# Editing a minibinder against PrtN

The target is the pyocin activator protein PrtN, from Betaproteobacteria.

Target sequence: MANQEIESQRAPCVADELLQTLSNRYGSVLSSKALIKELGYPSAASFHQALARGTVPVPIFKIEHRRGSFALSLDVATWLSRQRAQAITSE

Starting minibinder: SKEEFEQALKELAEGGIEFVAELPEGITEEELKEHQEAMEIVMEVMSRASLEKLVKILREQLKGAEKGSPLHIFYQANLNHAEDILAQ

Folding the sequences together gives this model.
């Protein structure tokens, strides 16, 4: 009951704040340098391994005629808010 | 000197390219992980021309690597990293 209420109420509000922060800093789209930092990878090597394995926890896409990998600030903010919500409801 | 430093960087880049082109038989997954960390350092100091060369070789090696294997992941991770540097 309280866990579901907390998750429901706080996740959208937290995600909105995170999205605004990320968007102010990077815009709507994050490149790999931002993703490494904001998803908390300890190194570029660890991120590129995760990318190759398909285990990066947000949707990654390519943009035609641009090198590198990209994700939406919205998807990162959403994922971060879920991680926070899970931590609040765990023991 | 500047000439000695630039020559050392060229040799480091060539060594990294040669390693990727001809990995030792029986290389373990742990060794690949260690070499990926070393490759990260090498790629950060490579010229753009050397990185383009590395990208071509990595793409060729990917054709011969079984998807999901440690070798495929090694080649793909290094390719992704080289592409990120070139995107700057």
């Amino acid at each position: 009951m309280a866990n579901q209420e907390i998750e429901s109420q706080r996740a959208p509000c937290v995600a909105d704040e995170l999205l605004q922060t990320l968007s102010n800093r990077y815009g709507s789209v994050l490149s790999s340098k931002a993703l490494i930092k904001e998803l908390g990878y300890p190194s570029a090597a660890s991120f590129h391994q995760a990318l190759a394995r398909g285990t990066v926890p947000v949707p990654i896409f390519k943009i035609e005629h641009r090198r590198g990998s990209f994700a939406l600030s919205l998807d990162v903010a959403t994922w971060l808010s879920r991680q926070r919500a899970q931590a609040i409801t765990s023991e | 000197s500047k000439e000695e430093f630039e020559q050392a960087l060229k040799e480091l880049a060539e060594g990294g390219i040669e390693f990727v082109a001809e990995l030792p038989e029986g290389i373990t997954e742990e060794e690949l992980k260690e070499h990926q960390e070393a490759m990260e350092i090498v790629m950060e100091v490579m010229s753009r021309a050397s990185l383009e060369k590395l990208v071509k070789i990595l793409r060729e090696q990917l054709k011969g690597a079984e998807k999901g294997s440690p070798l495929h992941i090694f080649y793909q991770a290094n390719l992704n990293h080289a592409e990120d540097i070139l995107a700057q």

All structures and binding effects described here come from computation, and none has been measured.

## D84H

Q: D84, on the binder's fourth helix, hydrogen-bonds to the target's S32 and H48. What happens with histidine in its place?

A: The predicted loss is large, and the variant cannot be placed reliably on the target. Histidine is bulkier and lacks the negative charge, so it probably cannot reproduce the aspartate's hydrogen bonds. The starting sequence remains the working design.

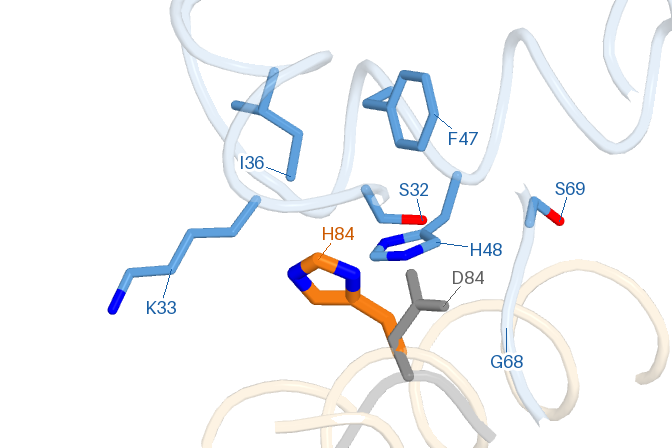
D84H overlaid on the earlier pose near target S32 and H48, with the old side chain gray, the new one orange and target residues blue. Here and below, any dashes link polar atoms that lie close in one sampled model; the text follows the consensus of the predictions, so the two can differ.

## E29I

Q: E29, on the binder's second helix, only grazes the target's R53. How does isoleucine fare here?

A: The modelled interface deteriorates, and the binder's position becomes uncertain. Even with so little direct contact, a negative charge near the arginine may help orient the binder. The edit is dropped.

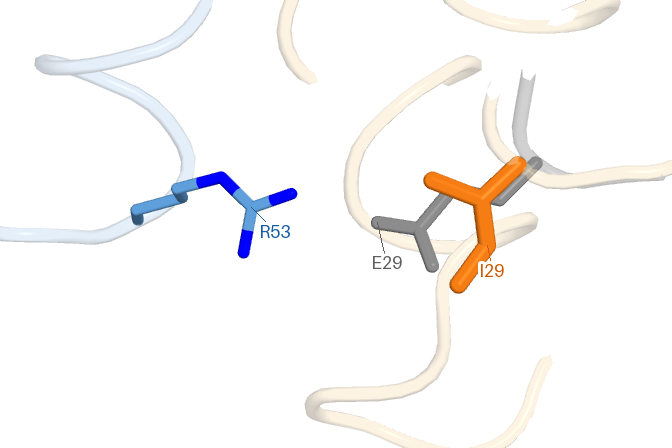
E29I beside the target's R53.

## I73T

Q: The binder's I73, on helix 4, rests against the target's A52 and R53. What does the smaller, polar threonine do?

A: It brings a predicted loss and is not kept. T73 still meets R53 but no longer reaches A52. Although the binder's E40 gains a hydrogen bond to target H48, that apparently does not make up for the reduced nonpolar surface at position 73.

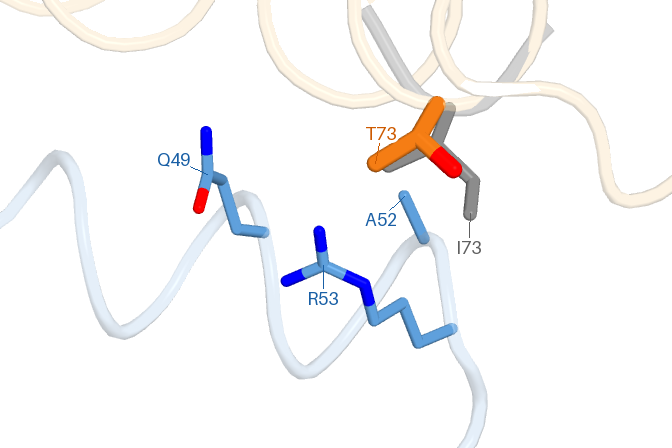
I73T with the target's Q49, A52 and R53.

## N80Y

Q: N80, midway along the binder's helix 4, touches the target's L51. What follows from swapping this small amide for tyrosine?

A: A large predicted gain. Y80 lies against H48, L51 and A52, and its ring probably covers a patch of the target helix that asparagine leaves mostly bare. The gain comes even though the binder's Q36 loses its hold on target Q49, and E40 its hydrogen bond to the backbone of target A45. N80Y enters the working design.

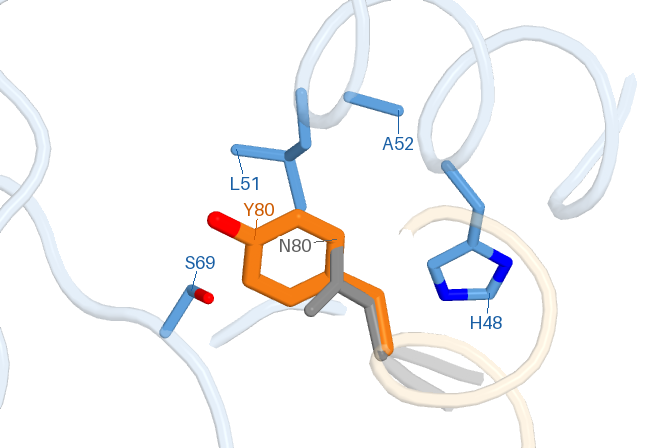
N80Y among the target's H48, L51, A52 and S69.

## A77H

Q: One helical turn from Y80, the binder's A77 sits against the target's H48 and Q49. How does the interface respond to histidine?

A: In the model, it deteriorates. H77 keeps both neighbours, reaches target A45 and hydrogen-bonds to Q49, while the binder's H81 gains a hydrogen bond to H48. The added contacts do not explain the loss, though a ring may crowd a spot where the helices come close. Alanine stays.

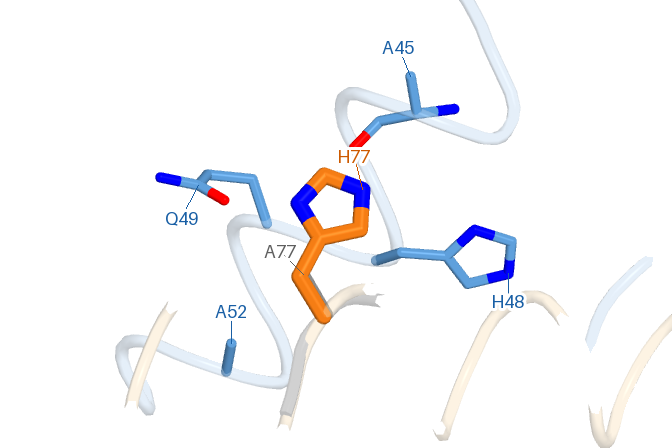
A77H with the target's A45, H48, Q49 and A52.

## A77T

Q: Threonine is a more modest step up in size. What happens when it replaces A77 against the target's H48 and Q49?

A: This is also a predicted loss, so it is set aside. T77 touches the same residues, and the binder gains contacts from I73 to target A52 and from H81 to target H48. The cause may be a tight fit, or threonine's branched side chain, which suits a helix less well than alanine's methyl.

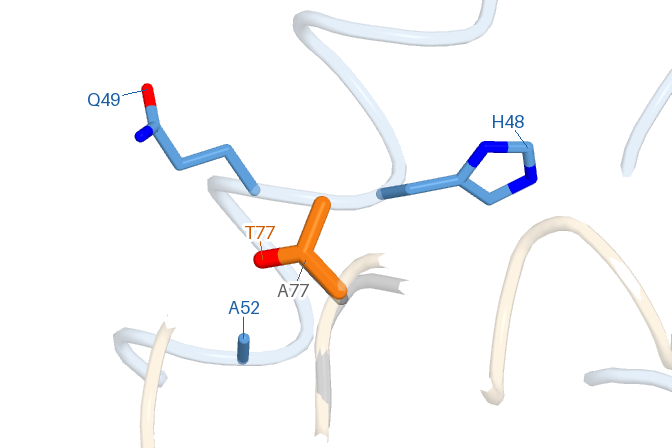
A77T next to the target's H48, Q49 and A52.

## I73D

Q: In the working design, I73 leans on the target's positively charged R53. What comes of putting an aspartate there?

A: The modelled interface deteriorates, even though D73 forms a salt bridge with R53. Arginine has a hydrocarbon stem as well as a charged tip, and nonpolar contact with it seems to be worth more at this position than a charge pair. I73 is retained.

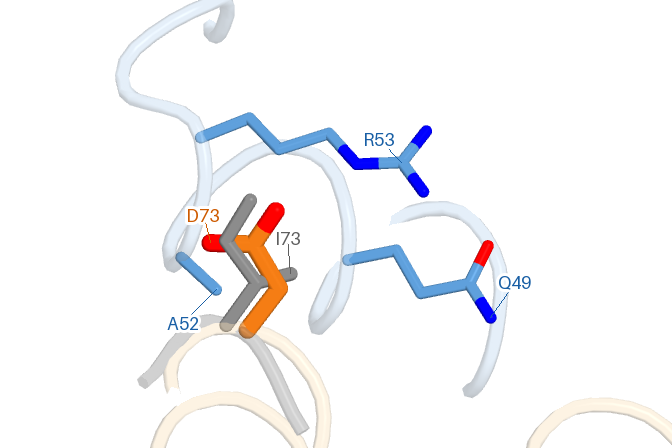
I73D near the target's Q49, A52 and R53.

## D84Y

Q: The binder's D84 still hydrogen-bonds to the target's S32 and H48. How does tyrosine, a ring tipped with a hydroxyl, do in that role?

A: The result is a large predicted loss, with no dependable binding arrangement. The hydroxyl can form hydrogen bonds, but it is uncharged and sits much farther from the backbone, probably out of position for these partners. The edit goes no further.

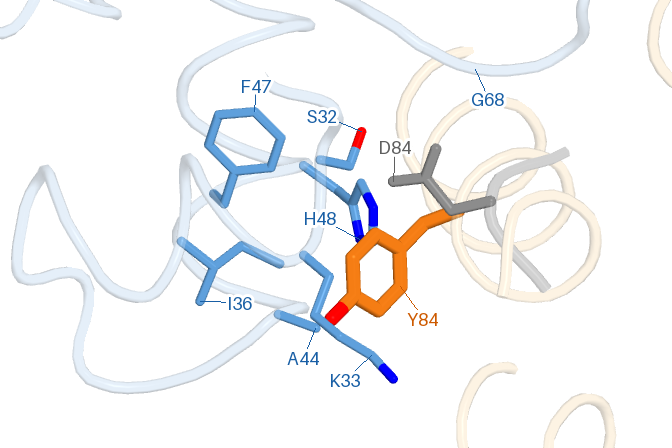
D84Y superimposed on the earlier pose, with target residues including S32, F47 and H48.

## H81F

Q: H81, on the binder's helix 4, lies against the target's H48. What is the effect of exchanging its polar ring for phenylalanine's?

A: The modelled interface improves. F81 keeps the contact with H48, and a nonpolar ring may be easier to bury there. The binder's helix 2 also engages more closely: E29 rests on target R53, the backbone of L32 hydrogen-bonds to target Q49, and K33 meets target S46. Some of the benefit may come from this resettling. H81F joins N80Y in the working design.

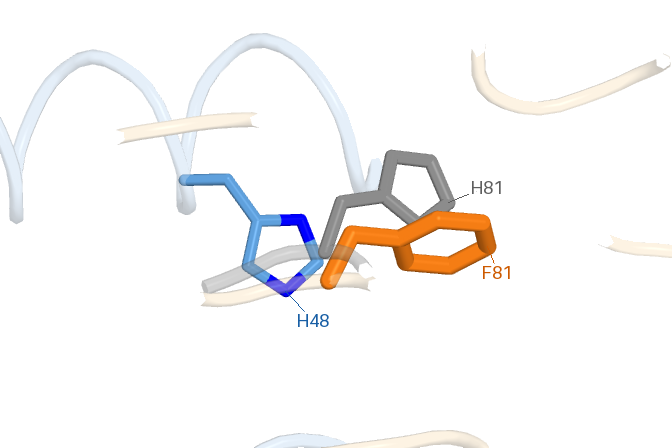
H81F beside the target's H48.

## D84S

Q: Serine is small and can form hydrogen bonds. What if it takes over from D84, the binder's link to target S32 and H48?

A: The modelled interface deteriorates sharply, and the prediction settles on no clear placement. Bulk alone therefore cannot account for the losses at this position. Histidine, tyrosine and serine all lack the carboxylate, which suggests that its charge and geometry anchor the binder. D84 stays.

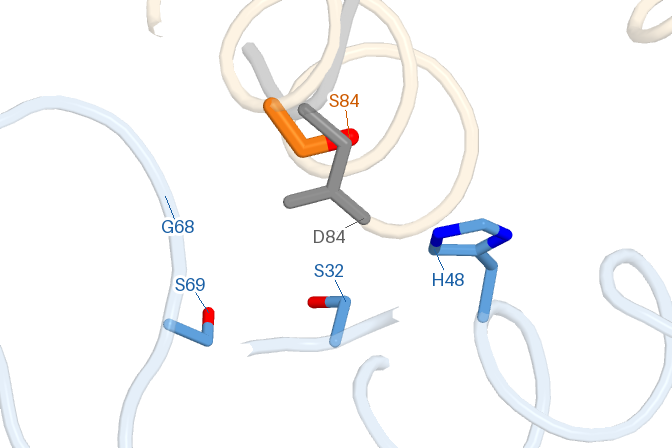
D84S laid onto the earlier pose, with the target's S32, H48, G68 and S69.

## Y80I

Q: The binder's Y80 spans the target's H48, L51 and A52. How does isoleucine, hydrophobic but without a ring, compare?

A: It gives a large predicted loss and is discarded. I80 keeps L51 and A52 but falls short of H48. Elsewhere, the binder's K33 leaves target S46, and E83 loses its salt bridge to target R67. Hydrophobic character alone seems insufficient without tyrosine's flat shape and reach.

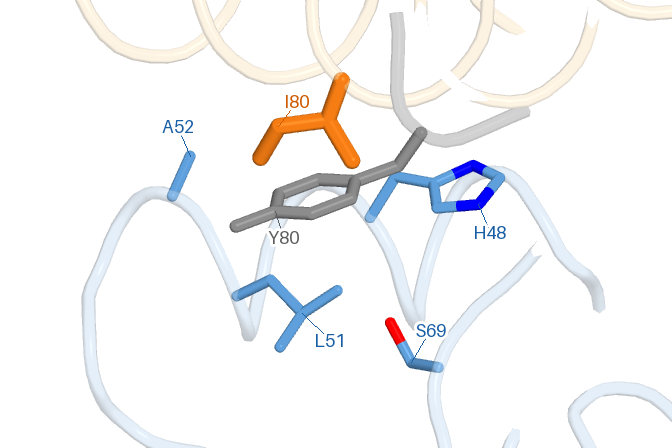
Y80I among the target's H48, L51, A52 and S69.

## I73M

Q: Methionine is nonpolar too, but longer and more flexible than isoleucine. What does it do in place of I73, against the target's R53?

A: The model shows a large loss. M73 still touches R53, but the binder loses the contact from K33 to target S46 and the hydrogen bond from E40 to target H48. Taken with threonine and aspartate, this suggests that the position needs isoleucine's compact shape as well as its nonpolar surface. The working design keeps I73.

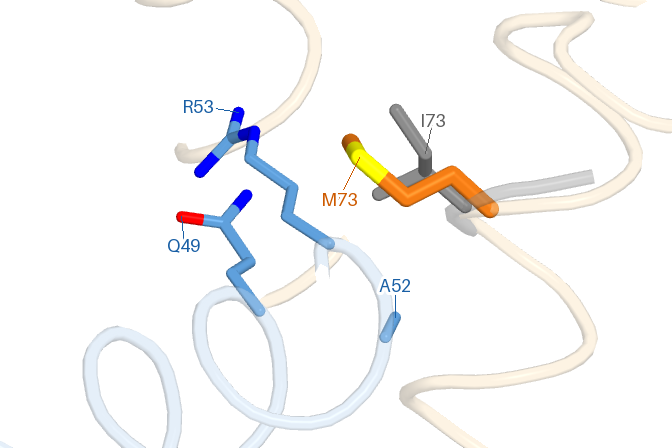
I73M with the target's Q49, A52 and R53.

## R59E

Q: R59, on the binder's third helix, has no lasting contact with the target. What does reversing its charge do?

A: The prediction is essentially unchanged. E59 finds no regular partner on the target either, so the charge here seems to matter little. The edit is not carried forward.

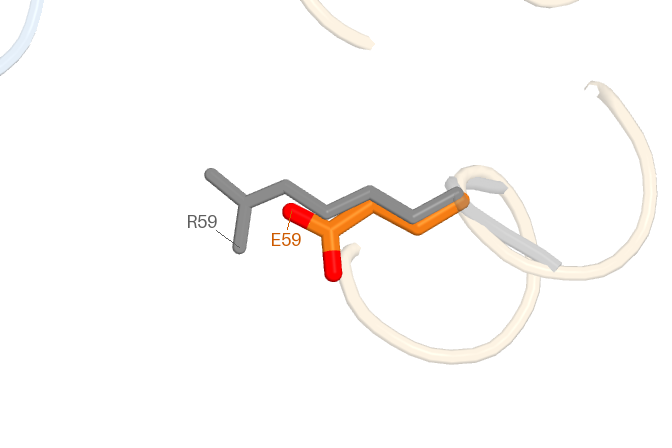
R59E, with no target residue close enough to draw.

## E29D

Q: The binder's E29 now lies against the target's R53 and forms a salt bridge with it. What happens when the side chain is one carbon shorter?

A: The modelled interface holds about level. D29 gives up the close packing but keeps the salt bridge. Given the earlier loss with isoleucine, the negative charge looks more important than the length. With no clear gain, E29 remains.

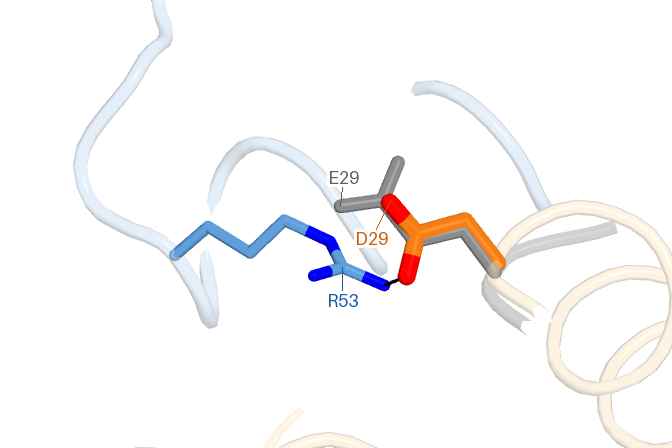
E29D beside the target's R53.

## Y80W

Q: Y80 covers the target's H48, L51 and A52 with a single ring. How does tryptophan's double ring fare?

A: A predicted loss follows, and tyrosine stays. W80 touches L51 and A52 but not H48. The binder's E40 also loses its hydrogen bond to H48, while F81 picks up target A44. Of the residues tried at position 80, only tyrosine contacts H48, so fit to that histidine probably counts for more than size.

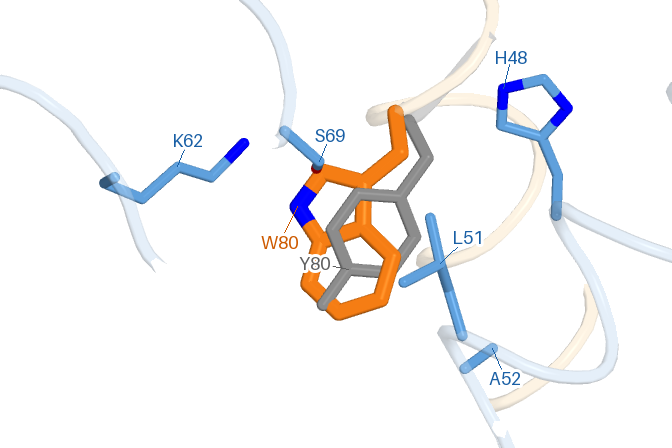
Y80W with the target's H48, L51, A52, K62 and S69.

## S50A

Q: S50, on the binder's helix 3, makes no consistent contact with the target. What comes of trimming it to alanine?

A: There is no appreciable predicted change. A50 likewise stays clear of the target, and removing a hydroxyl outside the interface probably costs little. The working design is left as it is.

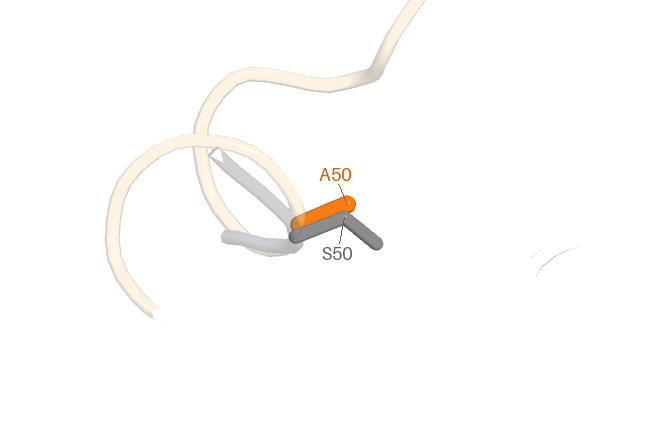
S50A, with no target residue near enough to show.

## Q36K

Q: Q36, on the binder's helix 2, nestles against the target's A45 and Q49. What is the outcome with lysine?

A: The predicted loss is large, and the model no longer finds a trustworthy pose. With no contacts to inspect, the reason is tentative: a longer, positively charged side chain may be costly to bury where a neutral amide fits. Q36 is kept.

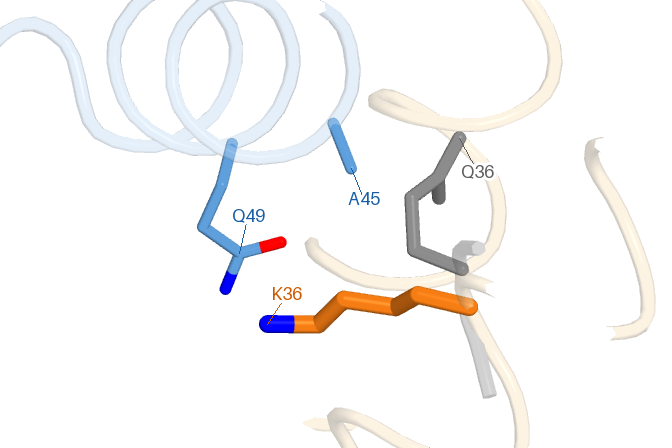
Q36K near the target's A45 and Q49.

## E40W

Q: A turn farther along helix 2, the binder's E40 touches target A45 and hydrogen-bonds to target H48. What does tryptophan make of this spot?

A: The modelled interface deteriorates substantially. W40 lies against A45 and H48, but without the hydrogen bond. The binder's F81 and D84 gain some packing, yet E29 loses target R53 entirely, and the L32 backbone loses its bond to target Q49. The bulky ring may be levering helix 2 out of place, and the edit is dropped.

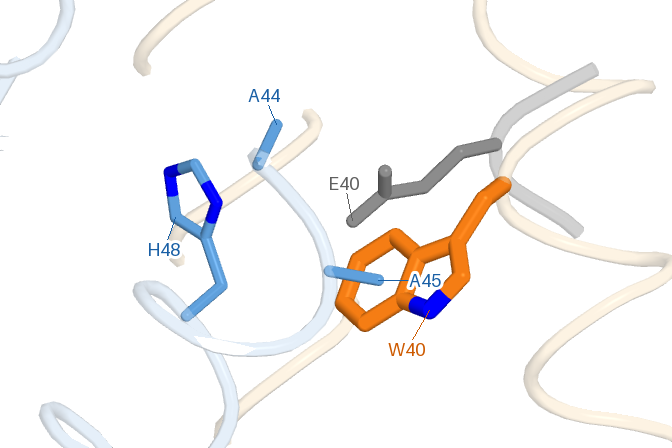
E40W with the target's A44, A45 and H48.

## A77F

Q: The binder's A77 offers the target's H48 and Q49 only a methyl group. What happens with phenylalanine?

A: It produces a large predicted loss. F77 adds a contact with target A45, but the binder's E29 parts from R53, and the L32 backbone bond to Q49 disappears. The binder's D84 draws closer to H48, while R59 ends up near the target's like-charged R67. Every larger residue tried at position 77 does worse, which suggests that there is little room to spare. Alanine remains.

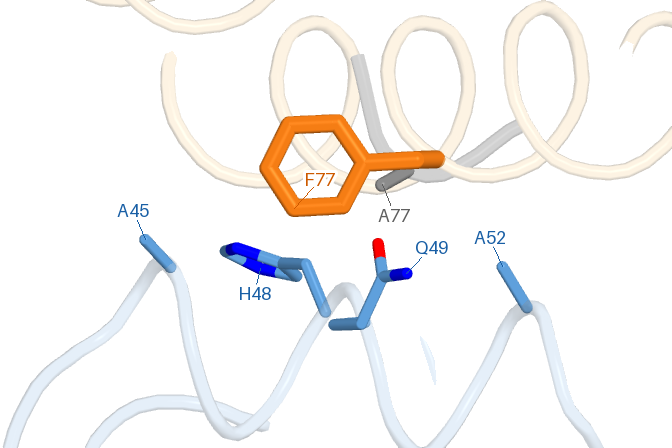
A77F among the target's A45, H48, Q49 and A52.

## The final design

The best design overall carries N80Y+H81F. It shows a large predicted gain over the start, and its interface is modelled with confidence.

Final sequence: SKEEFEQALKELAEGGIEFVAELPEGITEEELKEHQEAMEIVMEVMSRASLEKLVKILREQLKGAEKGSPLHIFYQANLYFAEDILAQ

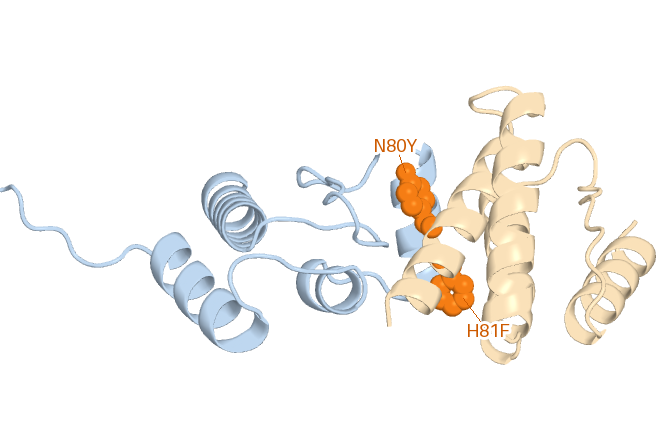
The final complex, with the target pale blue, the binder pale orange and the side chains that differ from the start as orange spheres.

## What PrtN wants from a binder

The predictions favor a binder that lays helices 2 and 4 along the target helix running from A44 to R53, with H48 at the centre. On the binder's helix 4, they favor tyrosine at 80 to span H48, L51 and A52, phenylalanine at 81 against H48, and aspartate at 84 to hydrogen-bond with S32 and H48. Position 77 does best as a small alanine, and position 73 as a compact, nonpolar isoleucine against R53.

On the binder's helix 2, the models prefer an acidic residue at 29 facing R53, the neutral glutamine at 36 against A45 and Q49, and glutamate at 40 to bond with H48. The binder's E52 and E83 form salt bridges with the target's loop residue R67, and L86 and A87 rest against it, though no design tests these positions. Binder positions 50 and 59 are indifferent to the edits tried.

The predictions argue against removing the carboxylate at binder position 84, adding bulk at 77 or 40, putting lysine at 36, or replacing Y80 or I73 with another hydrophobic residue of a different shape. They also discourage judging an edit by its new contacts alone, since a local hydrogen bond or salt bridge can appear while the modelled interface as a whole deteriorates.